# Antibody variants against the Caudoviricetes tail terminator

The target, the tail terminator from Caudoviricetes: MTVQIIVPNDAEQAVIDELEARGYADAATIIPETKPQLFFRVLSVGGTQRDLVTDTPTMTIETFATLESTASQTANLVVGLLQAAARSGRMGGVPCYGLQVVSLPQNYPLPSVPTHKRYITTIAPALRRAVVNL

The starting Fv, with VH and VL each numbered sequentially: VH: QVQLVQSGAEVKKPGASVKVSCKASGYTHDFSHTNWMRQAPGQGLEWMGWIRLLDGRTTYADKFQGRVTFTLDTSISTAYMELSRLRSDDTAVYYCARNNGGEGSGKLEYWGQGTLVTVSS VL: DVVMTQSPLSLPVTLGQPASISCRSSQSLVNIDGNNFLHWYLQKPGQSPQLLIYLASNRYSGVPDRFSGSGSGTDFTLKISRVEAEDVGVYYCMQFFGLRYTFGQGTKLEIK

The two are predicted to dock like this:
């Protein structure tokens, strides 16, 4: 017997896909062992279900760069880029109905990565759920 | 400087599968992607998808979704492309190529030598 | 999907003369940093493709200065100022937008 269910899309992947499409290819859900001069960690940190077919995940985007000006400027560009993606109706390959910027980039060093400066941005995109047949 | 060496030519029957390897030597960036392309005889280049070295993430071109699988064996610096349910129009030279992570342009700097896959009854 | 259209598809050229290849995309390839995600490749007979121009106008290392790229948005041009015998092959434009690659149909350059 086949059961159709409606599940959250992979919000981390959706944001990573959007960054990569815009030339920020060094984005993942982990901090790599070999660190480029500029990279990103994208984490889903909760959020809410908006309705039967839409979620609003709360997500952090950490911008790491060896130069603080690069980290700050890139973090600001990422905010604008993701707002533009939401206006276009998509986040990566996922339908996106809007974006809340929960916090603008915060200067928040990470002691375990002393070679890089870190800015943290918090967003809440409205993402379409996926249909899965069991 | 990166060199990509692919496995040798293959002859397959319709309905079979083929697995092509792409071994890398030289510097490898964690965010590098191995891309797969093919070129049917007398035809242009067609992108099939990529796999990322860092975490094994994959993206497949829509045409190949459900028939192609990319995998990695990082212990031997080798990427694999497996294409299933082969048809005669899958006869082509298959290429691997790498973009270098960290710069973000998506340019494909390094290409393998190509692997001819012939599908005939 | 982004569609890439090259013209001409066949380009016979007299040795020593200039050549020009056009590439048009179905949507803009400009990124937020102003770069155009469009690259040019040459596939010489019997060889793998090789990178010539990246980000519309940047010459890749080792590529002769007779090759140049220009254009922005949806319209791009590859120019060869003086065609040499070694330039024979098929030229491809390729876009990298939306995490996906699309090649143009190719332009076969021949010496007439």
């Amino acid at each position: 017997m086949t059961v159709q269910i409606i599940v959250p899309n992979d919000a981390e992947q959706a944001v990573i896909d959007e960054l990569e499409a815009r030339g920020y290819a060094d984005a993942a859900t982990i901090i790599p062992e070999t660190k480029p001069q500029l990279f990103f960690r994208v984490l889903s940190v909760g959020g809410t279900q908006r309705d039967l077919v839409t979620d609003t995940p709360t997500m952090t985007i950490e911008t790491f760069a060896t130069l603080e000006s690069t980290a700050s400027q890139t973090a600001n560009l990422v905010v604008g880029l993701l707002q533009a993606a939401a206006r276009s109706g998509r986040m990566g390959g996922v339908p996106c109905y809007g974006l809340q910027v929960v916090s603008l980039p915060q200067n928040y060093p990470l002691p375990s990565v002393p070679t890089h400066k870190r800015y943290i941005t918090t967003i809440a995109p409205a993402l379409r759920r996926a249909v899965v047949n069991l | 400087q990166v060199q990509l060496v692919q496995s040798g030519a293959e002859v397959k029957k319709p309905g079979a599968s083929v697995k092509v390897s792409c071994k890398a030597s030289g510097y490898t960036h964690d965010f590098s992607h191995t891309n797969w392309m093919r070129q049917a005889p007398g035809q242009g280049l067609e992108w099939m998808g990529w796999i990322r070295l860092l975490d094994g993430r994959t993206t497949y071109a829509d045409k190949f979704q459900g028939r192609v699988t990319f995998t990695l064996d990082t212990s031997i610096s080798t990427a694999y492309m497996e294409l299933s349910r082969l048809r005669s129009d899958d006869t082509a030279v298959y290429y691997c190529a790498r973009n270098n992570g960290g710069e973000g342009s998506g340019k494909l700097e390094y290409w393998g030598q190509g692997t001819l896959v012939t599908v005939s009854s | 999907d982004v569609v890439m259209t090259q013209s001409p598809l066949s380009l016979p050229v007299t040795l020593g003369q200039p050549a020009s290849i056009s590439c048009r995309s179905s949507q803009s390839l400009v990124n937020i940093d102003g770069n155009n995600f469009l690259h040019w490749y040459l596939q010489k007979p019997g060889q793998s493709p090789q990178l010539l121009i990246y980000l519309a106008s940047n010459r890749y290392s080792g590529v002769p200065d007779r090759f140049s790229g220009s254009g922005s948005g949806t319209d791009f041009t590859l120019k060869i100022s003086r065609v040499e015998a070694e330039d024979v092959g098929v030229y491809y434009c390729m876009q990298f937008f939306g995490l996906r690659y699309t090649f143009g149909q190719g332009t076969k350059l021949e010496i007439k």

Every structure here, and every judgement of how a change affects binding, is computed rather than measured.

## The CDR3 loops

The first variant combines VH G102R, VH E109Q and VL L99A. The backbone of VH Gly102 hydrogen-bonds to target Asp26, VH Glu109 has no lasting contact, and VL Leu99 rests against target Asp17, Glu20 and Ala21. In the prediction, the trio seems unfavorable to binding, so the starting design remains the incumbent, the best so far. The variant cannot be placed reliably, and no single substitution can be blamed.

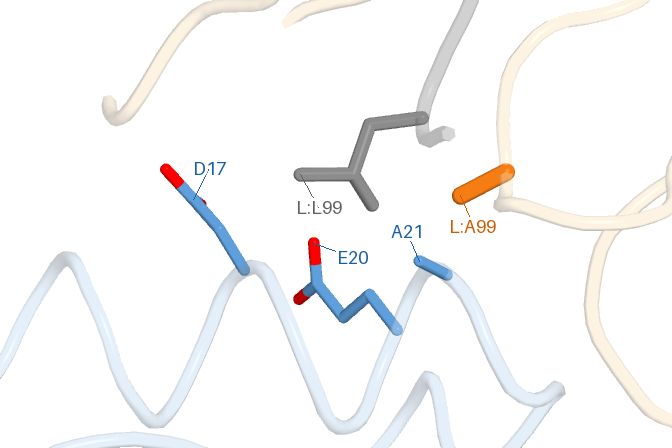
VL L99A beside target Asp17, Glu20 and Ala21, with the old side chain gray, the new one orange and target residues blue. Here and below, any dashes link polar atoms that lie close in one sampled model; the text counts only contacts that most of the models share.

VH G102R alone replaces the glycine bonded to target Asp26. This variant shows reduced predicted binding and is dropped. Its position on the target is uncertain; a long, positive side chain may suit this spot poorly.

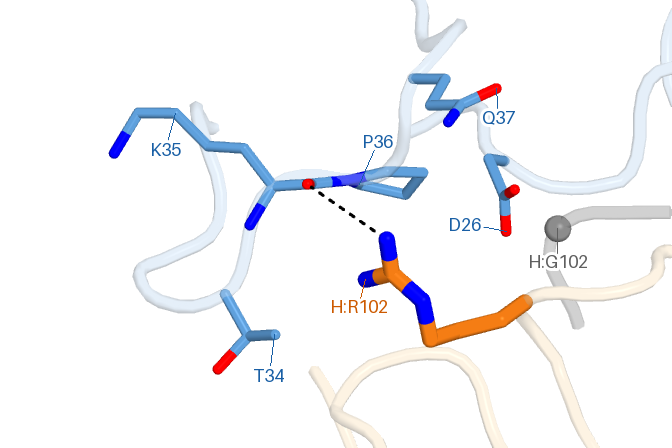
VH G102R near target Asp26, Lys35, Pro36 and Gln37.

## CDR-L1, CDR-H2 and neighboring loops

VL N31D changes an asparagine that lies against target Arg22 and hydrogen-bonds to its backbone. If it is made, binding is expected to be poorer, so the asparagine stays. No dependable structure emerges, but aspartate's side chain cannot donate a hydrogen bond to a backbone carbonyl, which may explain the loss.

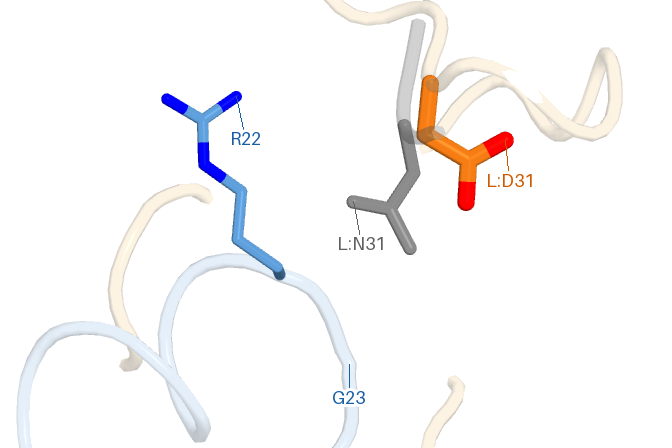
VL N31D, overlaid on the incumbent's pose, with target Arg22 and Gly23.

VH L54M with VH G102R alters the leucine touching target Ile30 and the glycine bonded to target Asp26. After both, the binder is predicted to lose affinity, and the incumbent stands. The new contacts are unresolved, and G102R alone could account for the result.

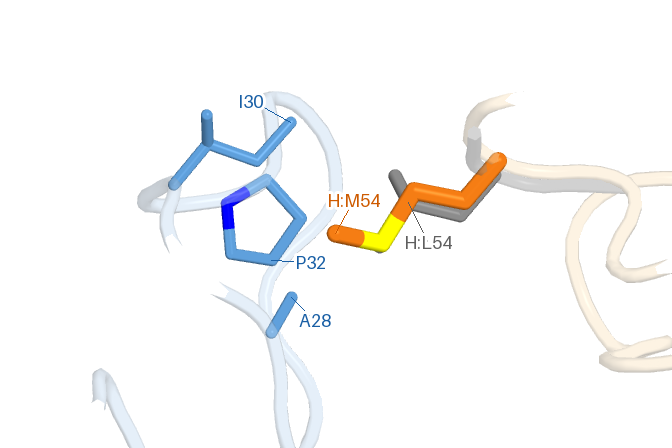
VH L54M, overlaid on the incumbent's pose, with target Ala28, Ile30 and Pro32.

Next come VL I32L, D33N and L99A. VL Ile32 touches target Leu81, VL Asp33 has no stable target partner, and VL Leu99 meets the helix carrying target Glu20. Placed in the incumbent, the set seems highly favorable to predicted binding, and all three are carried forward.

VL Leu32 now reaches target Leu77 as well as Leu81. The backbones of VL Leu32 and Asn33 hydrogen-bond to target Tyr24, which the asparagine's side chain also bonds to and lies against. VL Ala99 retains only target Glu20. Elsewhere, VL Asn31 gains a bond to the backbone of target Gly23, VH Arg52 loses its salt bridge to target Glu20, and the bond to target Asp26 passes from VH Gly102 to VH Gly104. The network around target Tyr24 plausibly drives the gain, though this variant cannot apportion credit.

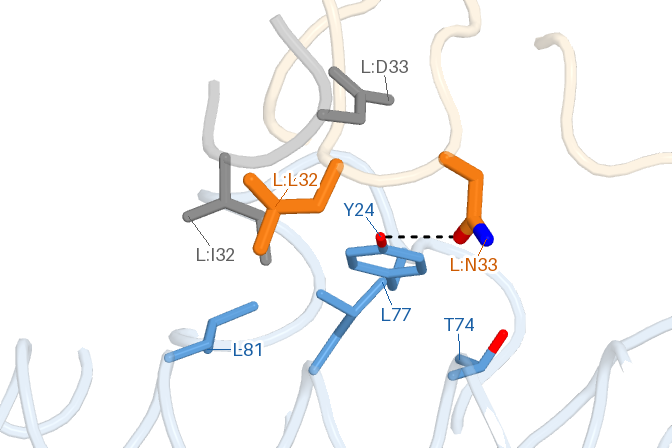
VL I32L and D33N with target Tyr24, Thr74, Leu77 and Leu81.

VL N31S and F97P follow. VL Asn31 contacts target Gly23 and Tyr24, while VL Phe97 covers target Arg22 and Gly23. The variant shows sharply reduced predicted binding and is discarded. Its geometry is unclear: serine may be too short to keep the hydrogen bond, or proline may cost packing and distort the loop.

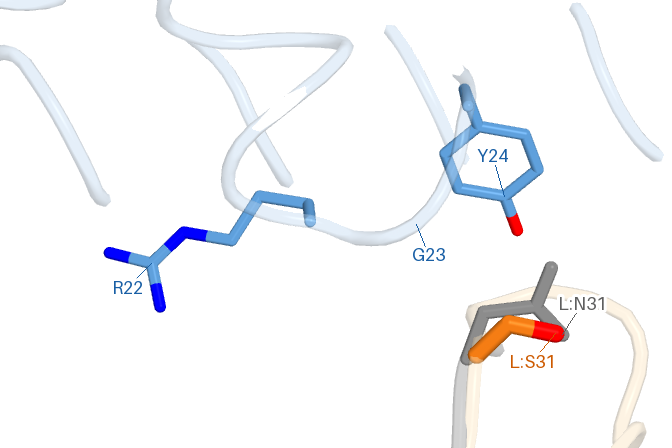
VL N31S, overlaid on the incumbent's pose, with target Arg22, Gly23 and Tyr24.

VH H29Q and R57Y replace a histidine touching target Thr34 and an arginine salt-bridged to target Asp17 and Glu20. If both are made, binding is expected to be much poorer, so neither is kept. The complex is not reliably modelled, but removing a positive charge opposite two carboxylates is a plausible cause.

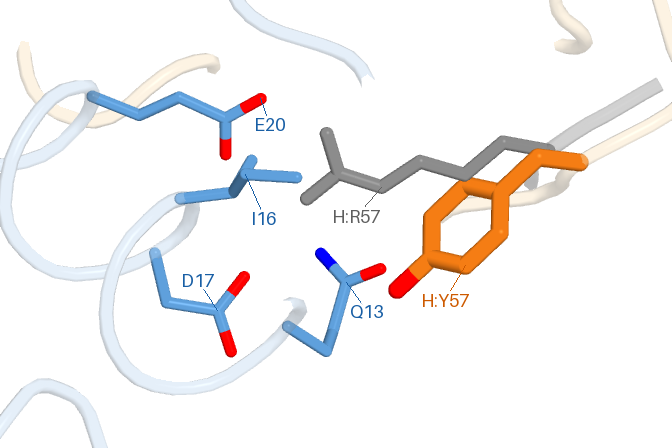
VH R57Y, overlaid on the incumbent's pose, with target Gln13, Asp17 and Glu20.

## The tip of CDR-H3

VH E103D shortens a glutamate that only grazes target Asp26. After it, the binder shows a predicted gain in affinity and becomes the incumbent. VH Asp103 makes no persistent contact, but VH Gly102 gains a backbone-to-backbone hydrogen bond with target Gln37 as VH Gly104 loses its bond to target Asp26. The aspartate's own contacts do not explain the gain; the loop may settle differently.

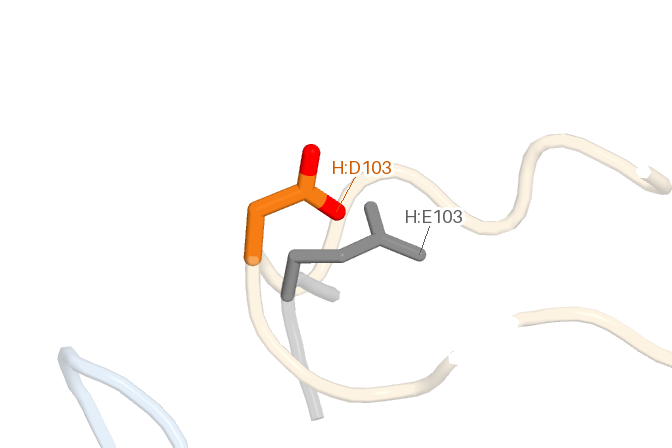
VH E103D, with no target residue close enough to draw.

VH G101S and G102D replace two glycines, the first skimming target Asp26 and Pro36, the second bonded to target Gln37. The pair seems inconsequential for predicted binding and is not adopted. VH Ser101 finds no regular partner, while VH Asp102 keeps the backbone bond, adds another bond to target Gln37 and touches target Pro36. The cost of stripping water from a carboxylate may offset these additions.

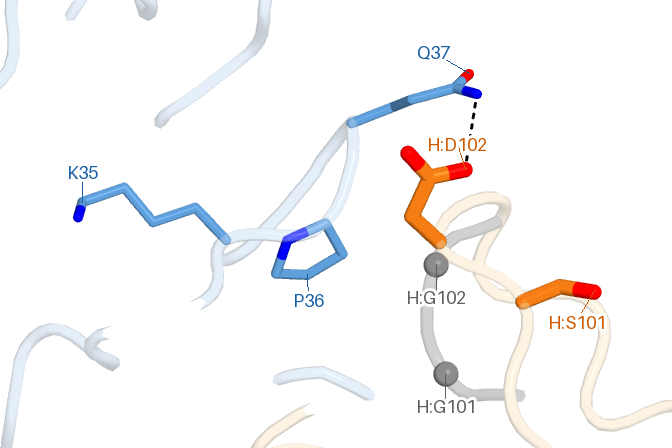
VH G101S and G102D with target Lys35, Pro36 and Gln37.

## CDR-L1 and CDR-L3

VL N33D changes the asparagine that lies against target Tyr24 and hydrogen-bonds to it and to target Thr74. If it is made, binding is expected to be far poorer, so asparagine stays. The aspartate merely brushes target Tyr24 and Leu77, and the contacts of VH His29 with target Thr34, VH Gly102 with target Gln37, and VL Asn31's bond to target Gly23 go too. Since the two side chains are nearly the same shape, this site probably needs a neutral hydrogen-bond donor.

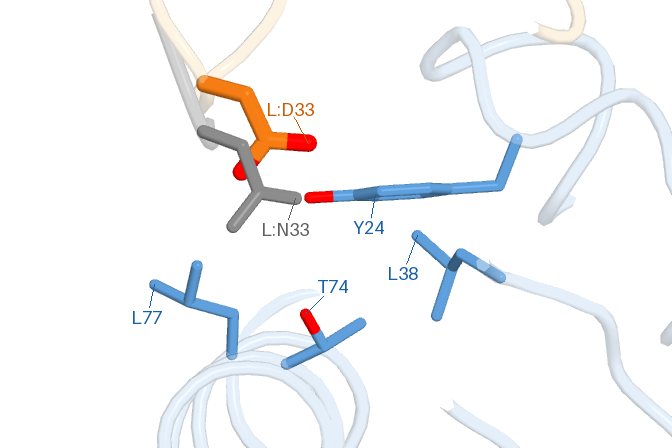
VL N33D with target Tyr24, Leu38, Thr74 and Leu77.

VL G98R replaces a glycine in glancing contact with target Glu20 and Ala21. The variant shows greatly reduced predicted binding and is set aside. No trustworthy arrangement results; arginine may crowd the target helix, or the loop may need glycine's backbone freedom.

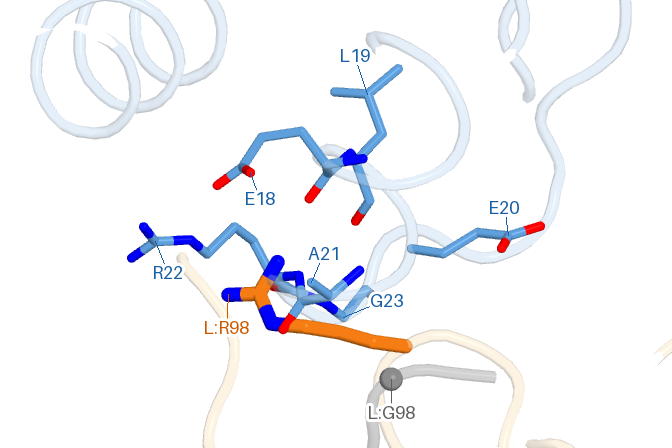
VL G98R, overlaid on the incumbent's pose, with target Glu18 through Gly23.

## CDR-H1 and the other loops

VH H33R and G102Y change a histidine with no consistent target contact and the glycine bonded to target Gln37. After both, the binder is predicted to gain affinity, and it becomes the incumbent. VH Arg33 forms salt bridges with target Glu20 and Asp26 and bonds to the backbone of target Ala25. VH Tyr102 preserves the backbone bond and rests on target Pro36, while VH Asp30 gains a bond to target Thr34. Charge pairing and aromatic packing against proline may both contribute.

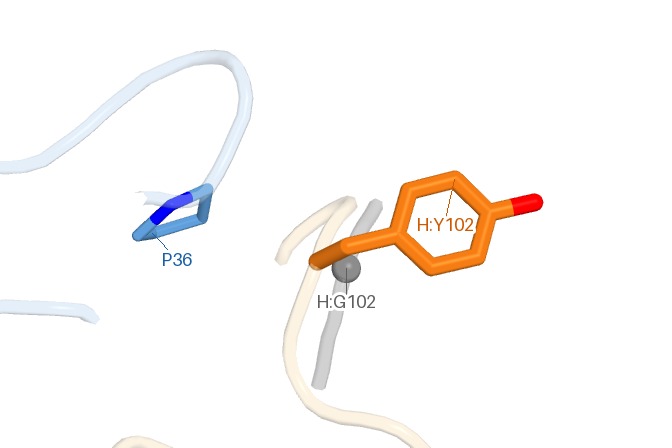
VH G102Y with target Pro36.

VH R33I with VL G98K replaces that salt-bridging arginine and a glycine whose backbone now bonds to that of target Glu20. The pair seems strongly unfavorable to predicted binding and is dropped. The new contacts cannot be assigned, but lost charge pairing and crowding at VL position 98 are both plausible.

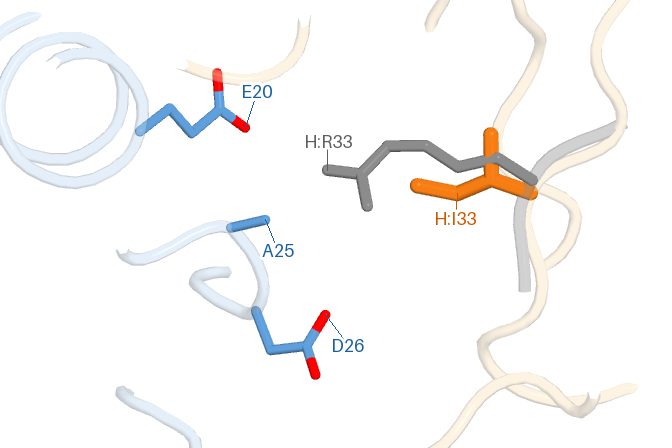
VH R33I, overlaid on the incumbent's pose, with target Glu20, Ala25 and Asp26.

VH F31L comes with VL F37N and G98R. VH Phe31 nestles among target Asp26, Ala27, Ala28, Pro32, Pro36 and Phe39; VL Phe37 touches target Gly23; and VL Gly98 bonds to target Glu20. The variant shows much weaker predicted binding and is not kept. Its placement is uncertain. Losing the rings may hurt, but G98R could suffice.

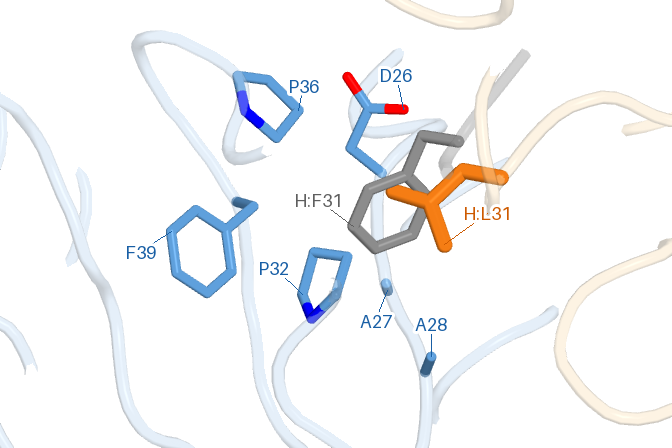
VH F31L among target Asp26, Ala27, Ala28, Pro32, Pro36 and Phe39.

Another variant joins VH D30H, VH L54M and VL N33R. VH Asp30 hydrogen-bonds to target Glu33 and Thr34, VH Leu54 touches target Ile30 and Pro32, and VL Asn33 holds target Tyr24. If these are made, binding is expected to be far poorer, so the incumbent stays. Without a credible structure, disruption of either hydrogen-bond network is only a guess.

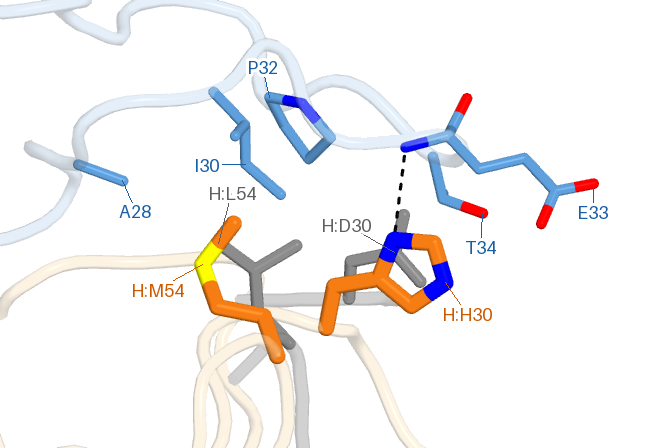
VH D30H and L54M with target Ile30, Pro32, Glu33 and Thr34.

VH Y27T accompanies VL N31Y and F97D. VH Tyr27 touches target Thr34, while VL Asn31 and Phe97 together cover target Arg22 through Tyr24. After these substitutions, the binder shows a large predicted loss in affinity, and none is kept. VH Thr27 and VL Tyr31 make no sustained contact, and VL Asp97 only skims target Glu20 and Ala21. VL Leu32 and Asn33 lose their backbone bonds to target Tyr24, and the leucine leaves target Leu77, suggesting that CDR-L1 is displaced.

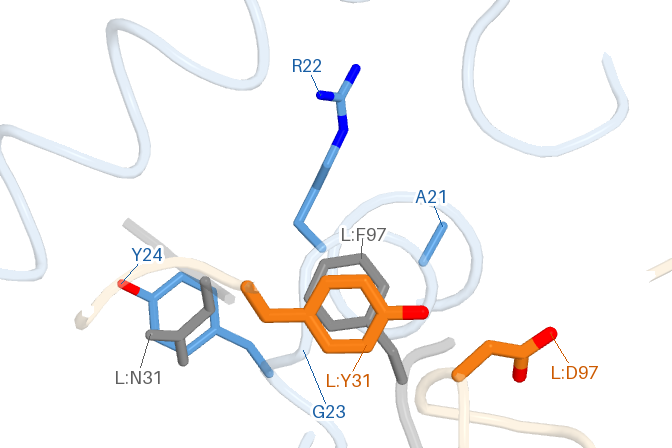
VL N31Y and F97D with target Ala21 through Tyr24.

## The whole interface

The best design carries VH H33R, G102Y and E103D with VL I32L, D33N and L99A, and is predicted to bind far better than the start: VH: QVQLVQSGAEVKKPGASVKVSCKASGYTHDFSRTNWMRQAPGQGLEWMGWIRLLDGRTTYADKFQGRVTFTLDTSISTAYMELSRLRSDDTAVYYCARNNGYDGSGKLEYWGQGTLVTVSS VL: DVVMTQSPLSLPVTLGQPASISCRSSQSLVNLNGNNFLHWYLQKPGQSPQLLIYLASNRYSGVPDRFSGSGSGTDFTLKISRVEAEDVGVYYCMQFFGARYTFGQGTKLEIK

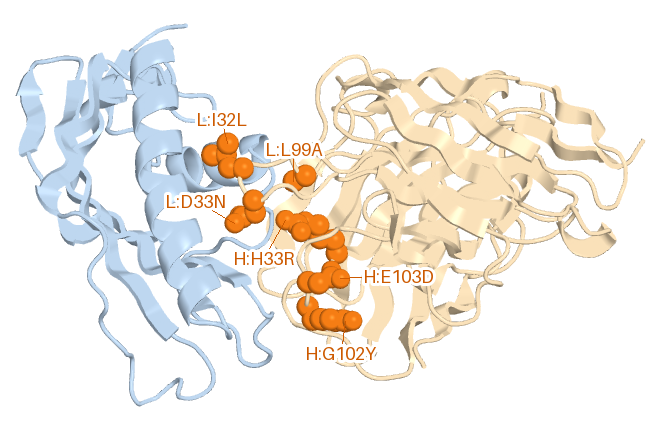
The final complex, with the target pale blue, the binder pale orange and side chains that differ from the start as orange spheres.

The predictions favor neutral amides at VL 31 and 33, bonding to target Gly23 and Tyr24, along with glycine at VL 98 and aspartate over glutamate at VH 103. Single substitutions support each of these preferences.

Modelled contacts and combined substitutions suggest the rest. Arginines at VH 33 and 57 complement the acidic patch of target Asp17, Glu20 and Asp26, and VH Asp30 bonds to the target loop around Thr34. Aromatic rings at VH 31 and 102 meet target Pro36, those at VL 37 and 97 cover target Gly23, and VL Leu32 suits target Leu77 and Leu81.

The predictions argue against aspartate at VL 31 or 33, arginine at VH 102, and long, positive side chains at VL 98.